# Designing a minibinder against a MarR family regulator

The surface this binder covered was mostly a helix near the start of the target chain, lined with aromatic side chains, together with a neighbouring patch of polar and positively charged residues. The target was a MarR family transcriptional regulator from Oceanispirochaeta, and the binder was an 81-residue minibinder with three helices. Every complex described here was modelled, and every outcome was a prediction rather than a measurement.

Target sequence: MQHYLIPHYFYRFHYLLMRDFKPACAEEYKLNRTQGKTLMVLRCKGSRTMSELVCDLNIEKGSMTTVVDHLISRKLALRKRDQKDRRRVIIDLTASGRALAEALVNEKNNHILKKLDQLGEERKESVNDFLTILRESIDIWETHSES

Starting binder: SEPEENIEIFEAMYQEVKRNLEELDAEEREDLISYFPMYAGVFLLFFKLLFGLESEENRKAFERLKRLAEERYRELKEEFQ

Backbone model:
Amino acid sequence: MQHYLIPHYFYRFHYLLMRDFKPACAEEYKLNRTQGKTLMVLRCKGSRTMSELVCDLNIEKGSMTTVVDHLISRKLALRKRDQKDRRRVIIDLTASGRALAEALVNEKNNHILKKLDQLGEERKESVNDFLTILRESIDIWETHSES
Amino acid sequence: SEPEENIEIFEAMYQEVKRNLEELDAEEREDLISYFPMYAGVFLLFFKLLFGLESEENRKAFERLKRLAEERYRELKEEFQ
């Protein structure tokens, strides 16, 4: 495989893997995709400023404000002052928001595993080997860079 | 393995994204468009990995790819949102 094709293959792989991901636990909360992604980002990255969320989600600031206001109105998120810099306003999850975000992450992981099952046992083993190599490569490169 | 070939493949990816968007509903379109900066970012990363930014020529080509990616993202939003 020619290495300069890897970015194009990454797009196709990610698109086909994720295009049919429909977070079922969002049905109870009637969340759209952007609202669900916002919850998952907050669970995975912790509390975020509005500007940070705009960058994380890659949507317009007005749209991000609408999403955050909706999550707050549903008592899934809240605004608070950063303890380290009280002039900063951060968005964080409530306990209910954290539980829902965890459920969404679990559904996402299960969806990915289900898609990988379609590849068959031999290819699943190859994917596991690749993930191991990827993790080990990151560890090596981070240690070398810091030495 | 030329900078220009990398940019041409980026354009091909953009065209595939457009074709896929035509078949999607509004929520699916918003979702796919929101990922486009990530897809373009991988192209920018691989440009740096393959060619480096030491030469002025490569820096100019990199900036051209970056501006093209920004323009294509704006065009997707304008056409499909």

In the starting model, binder helix 1 ran along target Y4, H8, Y11, R12 and Y15. Helix 2 laid hydrophobic side chains against target P7, F10 and H14, while its polar end met target N32, R33 and K37. Helix 3 reached the backbone of target N58. All edits below were to the binder.

Trial 1. When A12I+E16K was introduced into the starting design, predicted binding declined sharply. In helix 1, A12 had only grazed target H8, whereas E16 had hydrogen-bonded to it and formed a salt bridge with target R12. The variant could not be placed confidently. Lysine may have been repelled by the arginine, though the added bulk at position 12 could also have mattered.

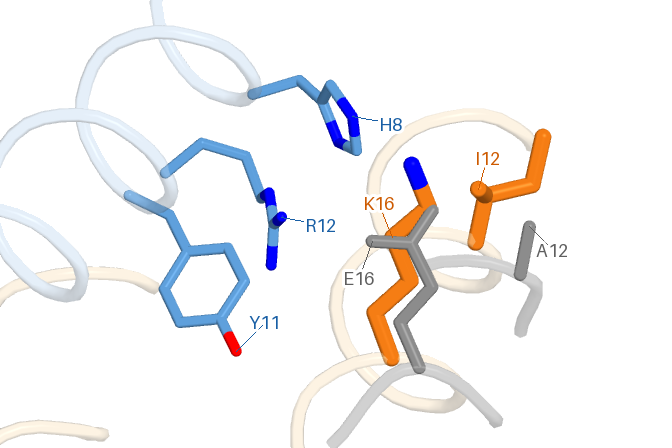
E16K and A12I near target H8, Y11 and R12, with old side chains in gray, new ones in orange and target residues in blue. Each close-up shows one of several predicted models, with close polar atoms joined by dashes; the text goes by what most predictions agree on, which may be fewer bonds.

Trial 2. Y35Q+Y39W was predicted to be strongly unfavorable. Both helix 2 tyrosines had rested against target H14, and Y39 had also hydrogen-bonded to it while touching target F10 and Y11. No reliable complex emerged. Glutamine removed an aromatic ring, and tryptophan, larger than tyrosine and without its hydroxyl, may have fitted poorly.

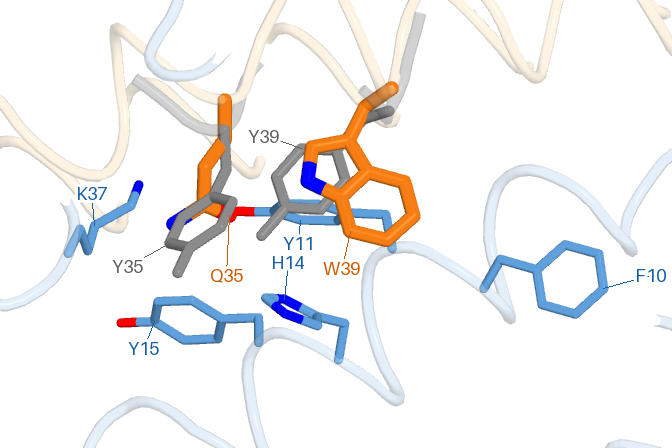
Y39W and Y35Q with target F10, Y11, H14, Y15 and K37.

Trial 3. Per the model, binding moved downward after N20D+F43W. In helix 1, N20 had hydrogen-bonded to target Y11 and leaned on target Y15. In helix 2, F43 had covered target P7 and H8. With the variant's placement uncertain, contacts could not show whether the new charge or the larger ring mattered more.

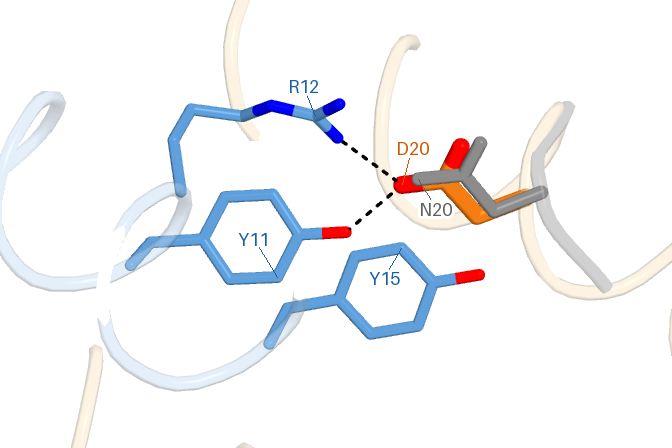
N20D beside target Y11, R12 and Y15.

Trial 4. The N20E+P37D variant, modelled with the target, seemed a much weaker binder. It had no dependable binding position. Glutamate may have been too long for the place N20 held by target Y11 and Y15, while aspartate put a charge where the helix 2 proline had met target N58.

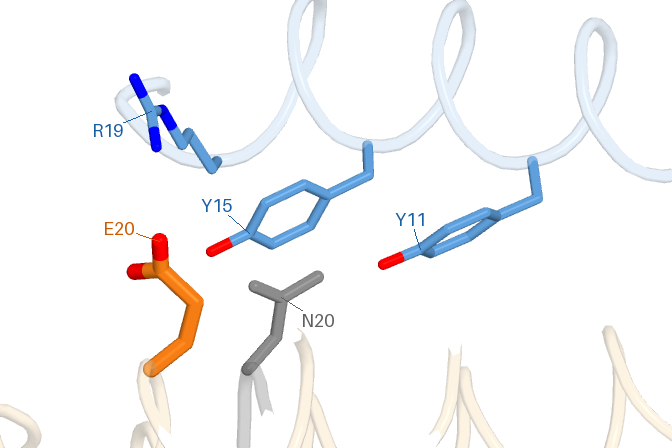
N20E beside target Y11, Y15 and R19.

Trial 5. With E30A+F43N, predicted binding declined. Binder E30 had only brushed target T34, and alanine made no lasting contact. Asparagine at 43 still reached target P7 but lost target H8, as did the packing of binder M13 and E16. The phenylalanine ring may have helped seat both helices around that histidine.

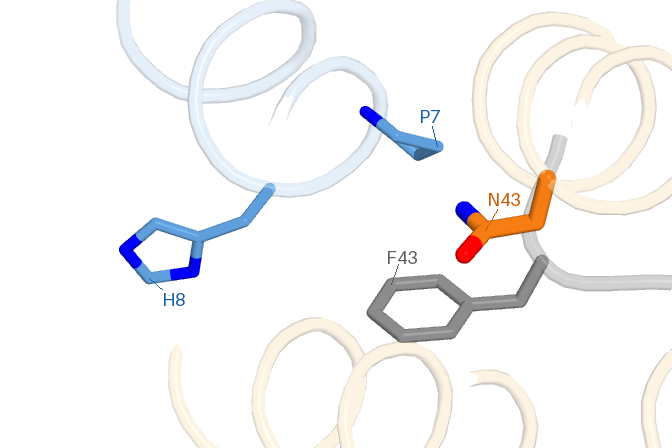
F43N next to target P7 and H8.

Trial 6. N6L+E27D was favorable in the prediction, and both edits were carried forward into the best design so far. In helix 1, leucine settled against target Y4, which asparagine had scarcely reached, and binder E2 and F51 also met that ring. In helix 2, the shorter aspartate kept the contact with target N32 and the hydrogen bond to the backbone of target R33, and added packing against that arginine. Either hydrophobic cover for the tyrosine or a closer fit at the polar patch could explain the gain.

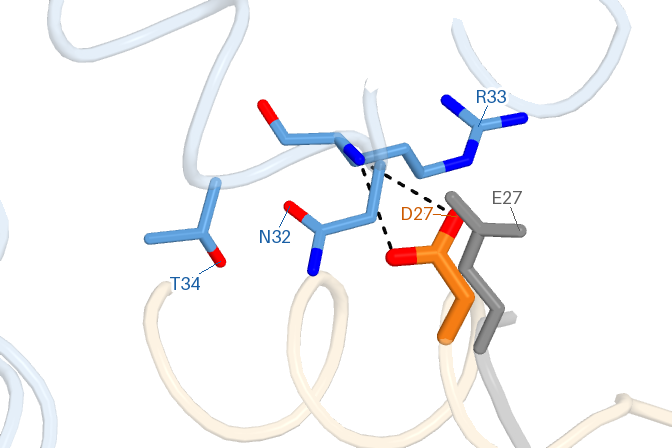
E27D among target N32, R33 and T34.

Trial 7. After A12I+Y39M, computed binding fell far below that of the best design so far. Binder A12 had been marginal at target H8, but Y39 had sat among target F10, Y11 and H14. The model gave no trustworthy arrangement. Methionine offered neither a ring nor a hydroxyl, a plausible cost, although A12I had also been part of an earlier large decline.

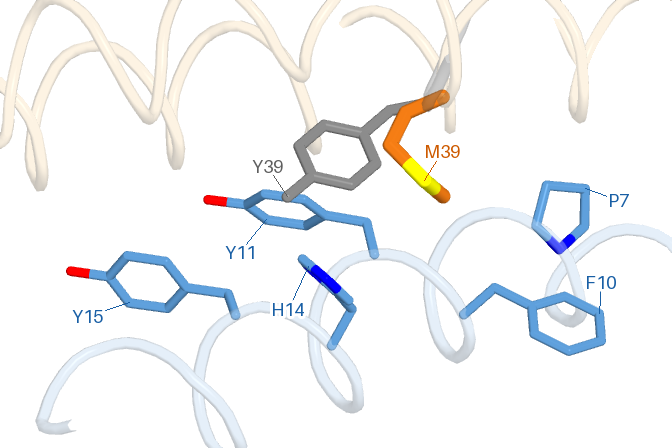
Y39M with target P7, F10, Y11, H14 and Y15.

Trial 8. The modelled E5I+E16L+D27P variant appeared to bind much more weakly. Leucine at 16 lay against target Y11 and R12, without the salt bridge or the hydrogen bond to target H8. Proline at 27 gave up the bond to the backbone of target R33, while isoleucine at 5 stayed on target Y4. Losing polar anchors on both helices probably outweighed a new salt bridge from binder E28 to target R33.

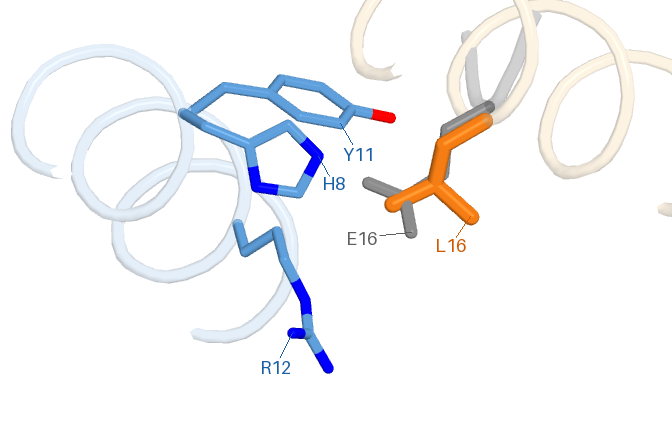
E16L facing target H8, Y11 and R12.

Trial 9. When E16Q+E28D+Y35L was introduced, predicted binding dropped steeply. Glutamine at 16 touched target Y11 instead of engaging target H8 and R12. In helix 2, leucine at 35 kept target H14 but lost target K37, and aspartate at 28 gained salt bridges to target K22 and R33. New charge pairs there apparently could not make up for the losses.

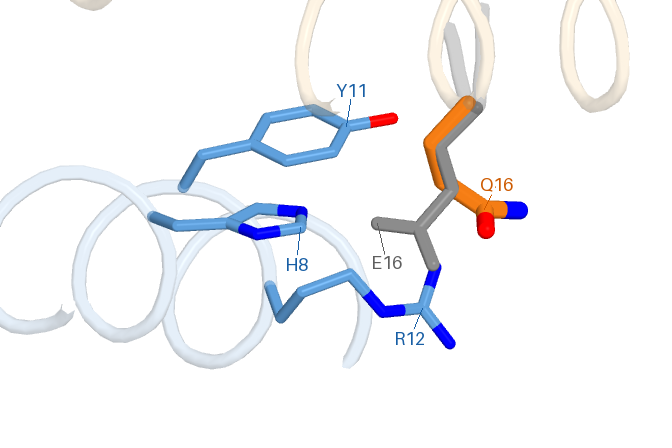
E16Q near target H8, Y11 and R12.

Trial 10. I9H+Y35N was computed to be favorable, and both edits joined the best design so far. In helix 1, histidine preserved the packing against target Y4 and L5 and hydrogen-bonded to target H8. Asparagine at 35 traded packing against target H14 and K37 for a hydrogen bond to the lysine. Binder E2 and F51 left target Y4. Either new polar pairing may have helped, and the ring at 35 was evidently dispensable in this setting.

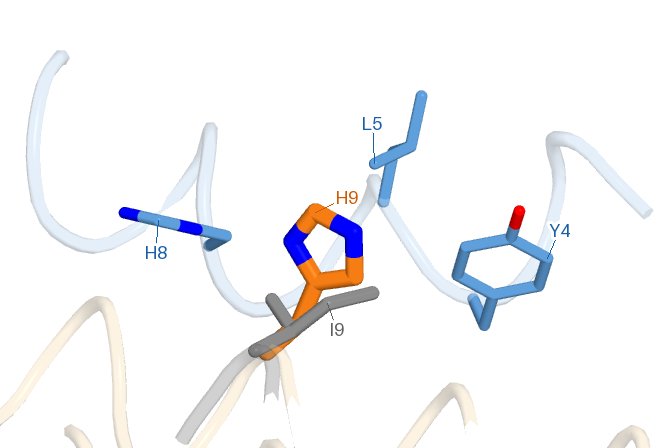
I9H alongside target Y4, L5 and H8.

Trial 11. Per the model, N20D+F62Y+K66E moved binding downward. Aspartate kept the contacts with target Y11 and Y15 and added a salt bridge to target R12, while binder D31 lost its bridge to target R33. Positions 62 and 66, in helix 3, had no stable target contact before or after. The added acid may have competed with binder E16 for the same arginine.

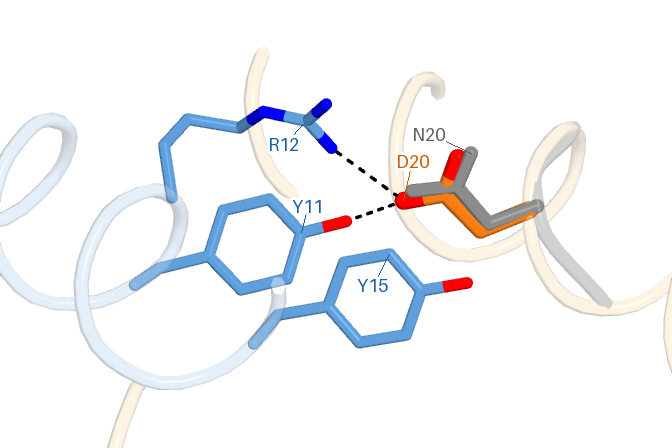
N20D with target Y11, R12 and Y15.

Trial 12. The N20D+E75Q variant seemed a weaker binder in its modelled complex. Aspartate again bridged to target R12, and this time binder E16 lost its packing against target H8. Position 75, in helix 3, stayed off the interface. As the edit shared with trials 3 and 11, N20D was the likelier cause, perhaps because a charged group is costlier to pull out of water than an amide.

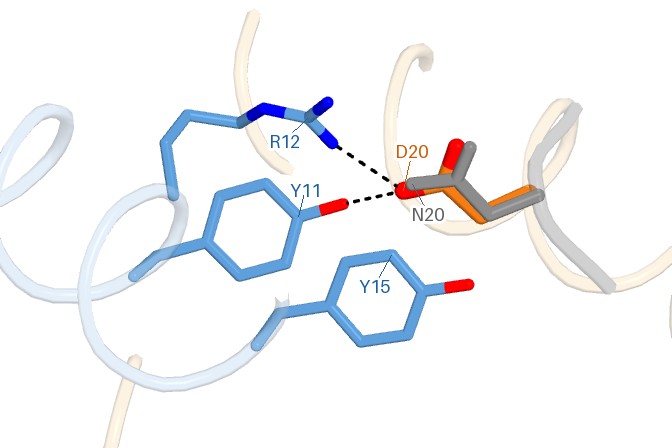
Target Y11, R12 and Y15 around N20D.

Trial 13. Introducing E16R+D27E lowered predicted binding greatly. Arginine at 16 lost the hydrogen bond to target H8 and set a positive charge close to target R12, where there had been a salt bridge. Glutamate at 27 retained the contacts with target N32 and R33, though binder E30 lost a hydrogen bond to target T34. Charge reversal was the more obvious suspect, but it was not tested alone.

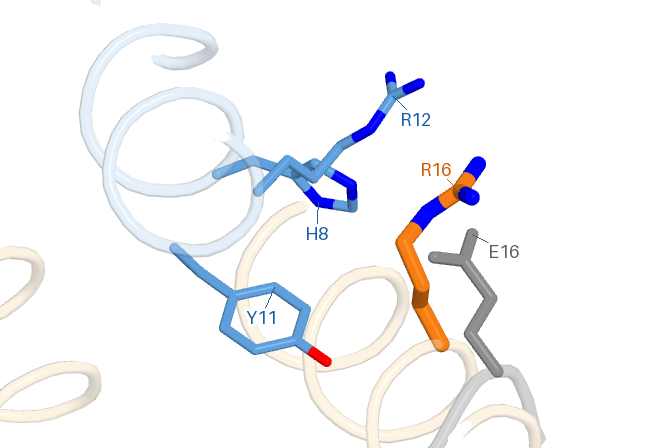
E16R opposite target H8, Y11 and R12.

Trial 14. E16Y+F46D was highly unfavorable in the model. Tyrosine spread over target Y11, R12 and Y15 but replaced none of glutamate's polar bonds. In helix 2, aspartate at 46 lost target I6 and left a charge against target P7, a nonpolar spot that probably suited phenylalanine better.

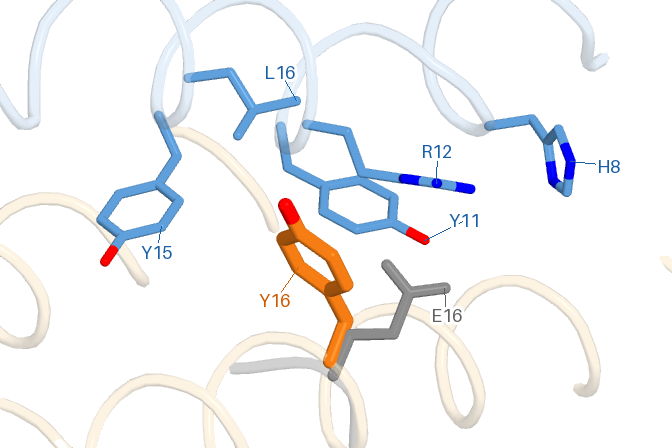
E16Y with target H8, Y11, R12 and Y15.

Trial 15. After K48E+Y73R+E75Q, computed binding moved upward, and all three edits were carried forward. Position 48 in helix 2 and position 75 in helix 3 made no persistent target contact, and arginine at 73 only skimmed target N58, as tyrosine had by this stage. The contacts did not explain the improvement.

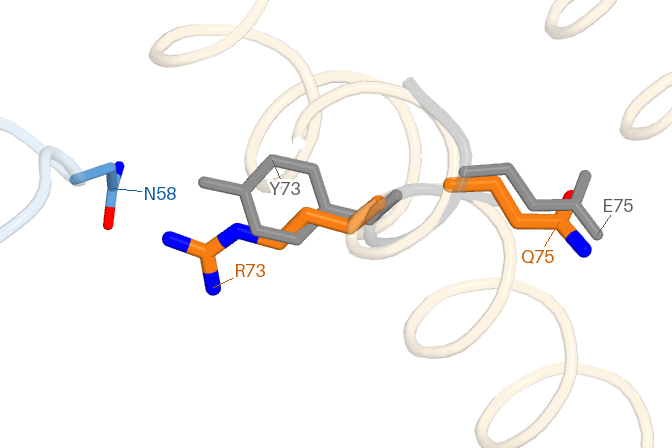
Y73R and E75Q shown with target N58.

Trial 16. Modelled with the target, the M13K+L32T variant looked a far weaker binder. In helix 1, M13 had nestled against target H8 and Y11, and in helix 2, L32 had covered target Y15. No convincing complex formed. Both edits put polar groups where greasy side chains had met rings, and the lysine may also have been repelled by nearby target R12.

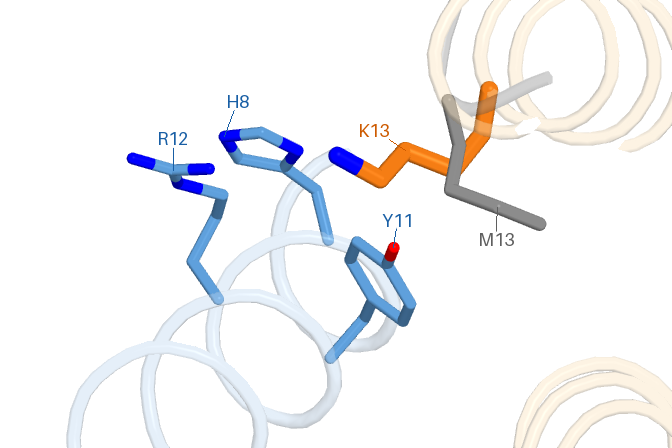
M13K near target H8, Y11 and R12.

Trial 17. When E5F+Y39M went into the best design so far, predicted binding declined sharply. Phenylalanine still touched target Y4, and methionine still touched target F10, Y11 and H14, but the hydrogen bonds to target Y4 and H14 disappeared. Binder M38 also came away from target F10 and H14. Packing alone seemed a poor substitute for side chains that could also hydrogen-bond.

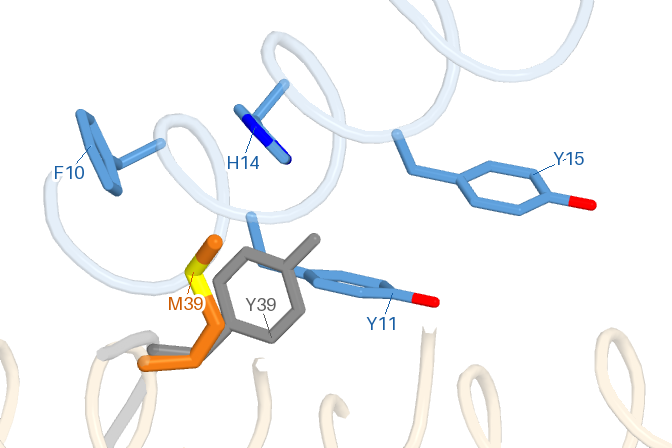
Y39M among target F10, Y11, H14 and Y15.

Trial 18. H9Y+M38S+F43M was predicted to be very unfavorable. Tyrosine at 9 matched histidine's contacts with target Y4 and L5. The small serine at 38 no longer reached target F10 or H14, and methionine at 43 lost target H8, as asparagine had in trial 5. Thinning the hydrophobic face of helix 2 was a likely reason.

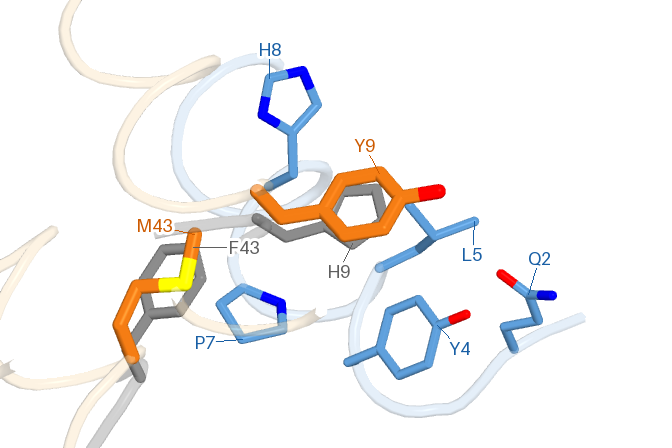
H9Y and F43M with target Y4, L5, P7 and H8.

Trial 19. Per the model, binding moved far downward after N20I+D27T+N35Q. Isoleucine kept target Y15 but lost the hydrogen bond to target Y11. Threonine kept target N32 but lost the bond to the backbone of target R33. Glutamine, longer than asparagine, made only glancing contact with target K37. These sites seemed to need polar groups with a suitable reach, though their effects could not be separated.

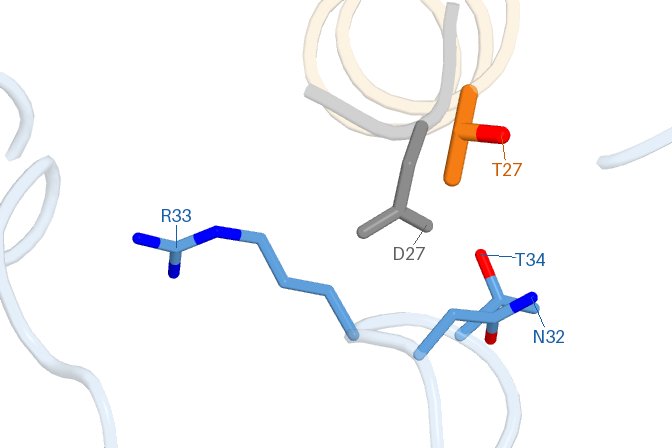
D27T beside target N32, R33 and T34.

The overall best design came from trial 15. It carried N6L+I9H+E27D+Y35N+K48E+Y73R+E75Q, had a confidently modelled interface and was predicted to bind far better than the start.

Final binder: SEPEELIEHFEAMYQEVKRNLEELDADEREDLISNFPMYAGVFLLFFELLFGLESEENRKAFERLKRLAEERRRQLKEEFQ

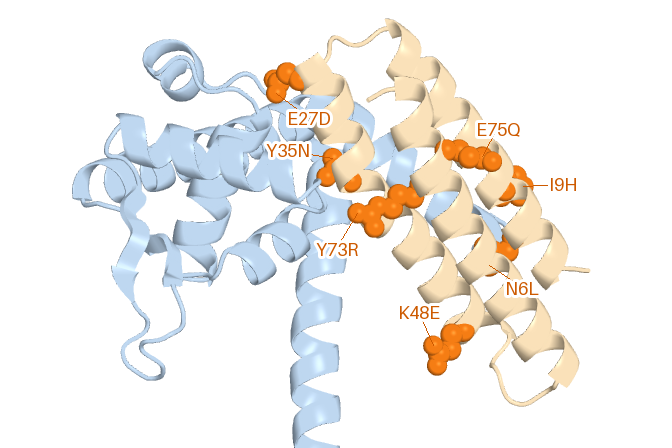
The whole final complex, with the target in pale blue, the binder in pale orange and the side chains that differ from the start as orange spheres.

## What this target wants from a binder

Because edits always came in groups, preferences at single positions were inferences. On binder helix 1, the predictions most consistently favored glutamate at 16, paired with target H8 and R12: every variant that replaced it fared far worse. They also favored methionine at 13 against target H8 and Y11, and neutral asparagine at 20 by target Y11 and Y15. Leucine at 6 and histidine at 9, both on target Y4, each arrived with a predicted gain.

On helix 2, the predictions favored a substantial hydrophobic face of M38, Y39, F43 and F46 over target I6, P7, H8, F10 and H14, with the tyrosine hydrogen-bonding to target H14. At the polar patch, they favored designs with an acid at 27, beside target N32 and R33, and asparagine at 35, reaching target K37.

The predictions argued against positive charge at binder 13 or 16, an acid at 20, small polar residues in the hydrophobic face, and trading hydrogen bonds for packing alone. Extra salt bridges did not rescue designs that gave up established contacts.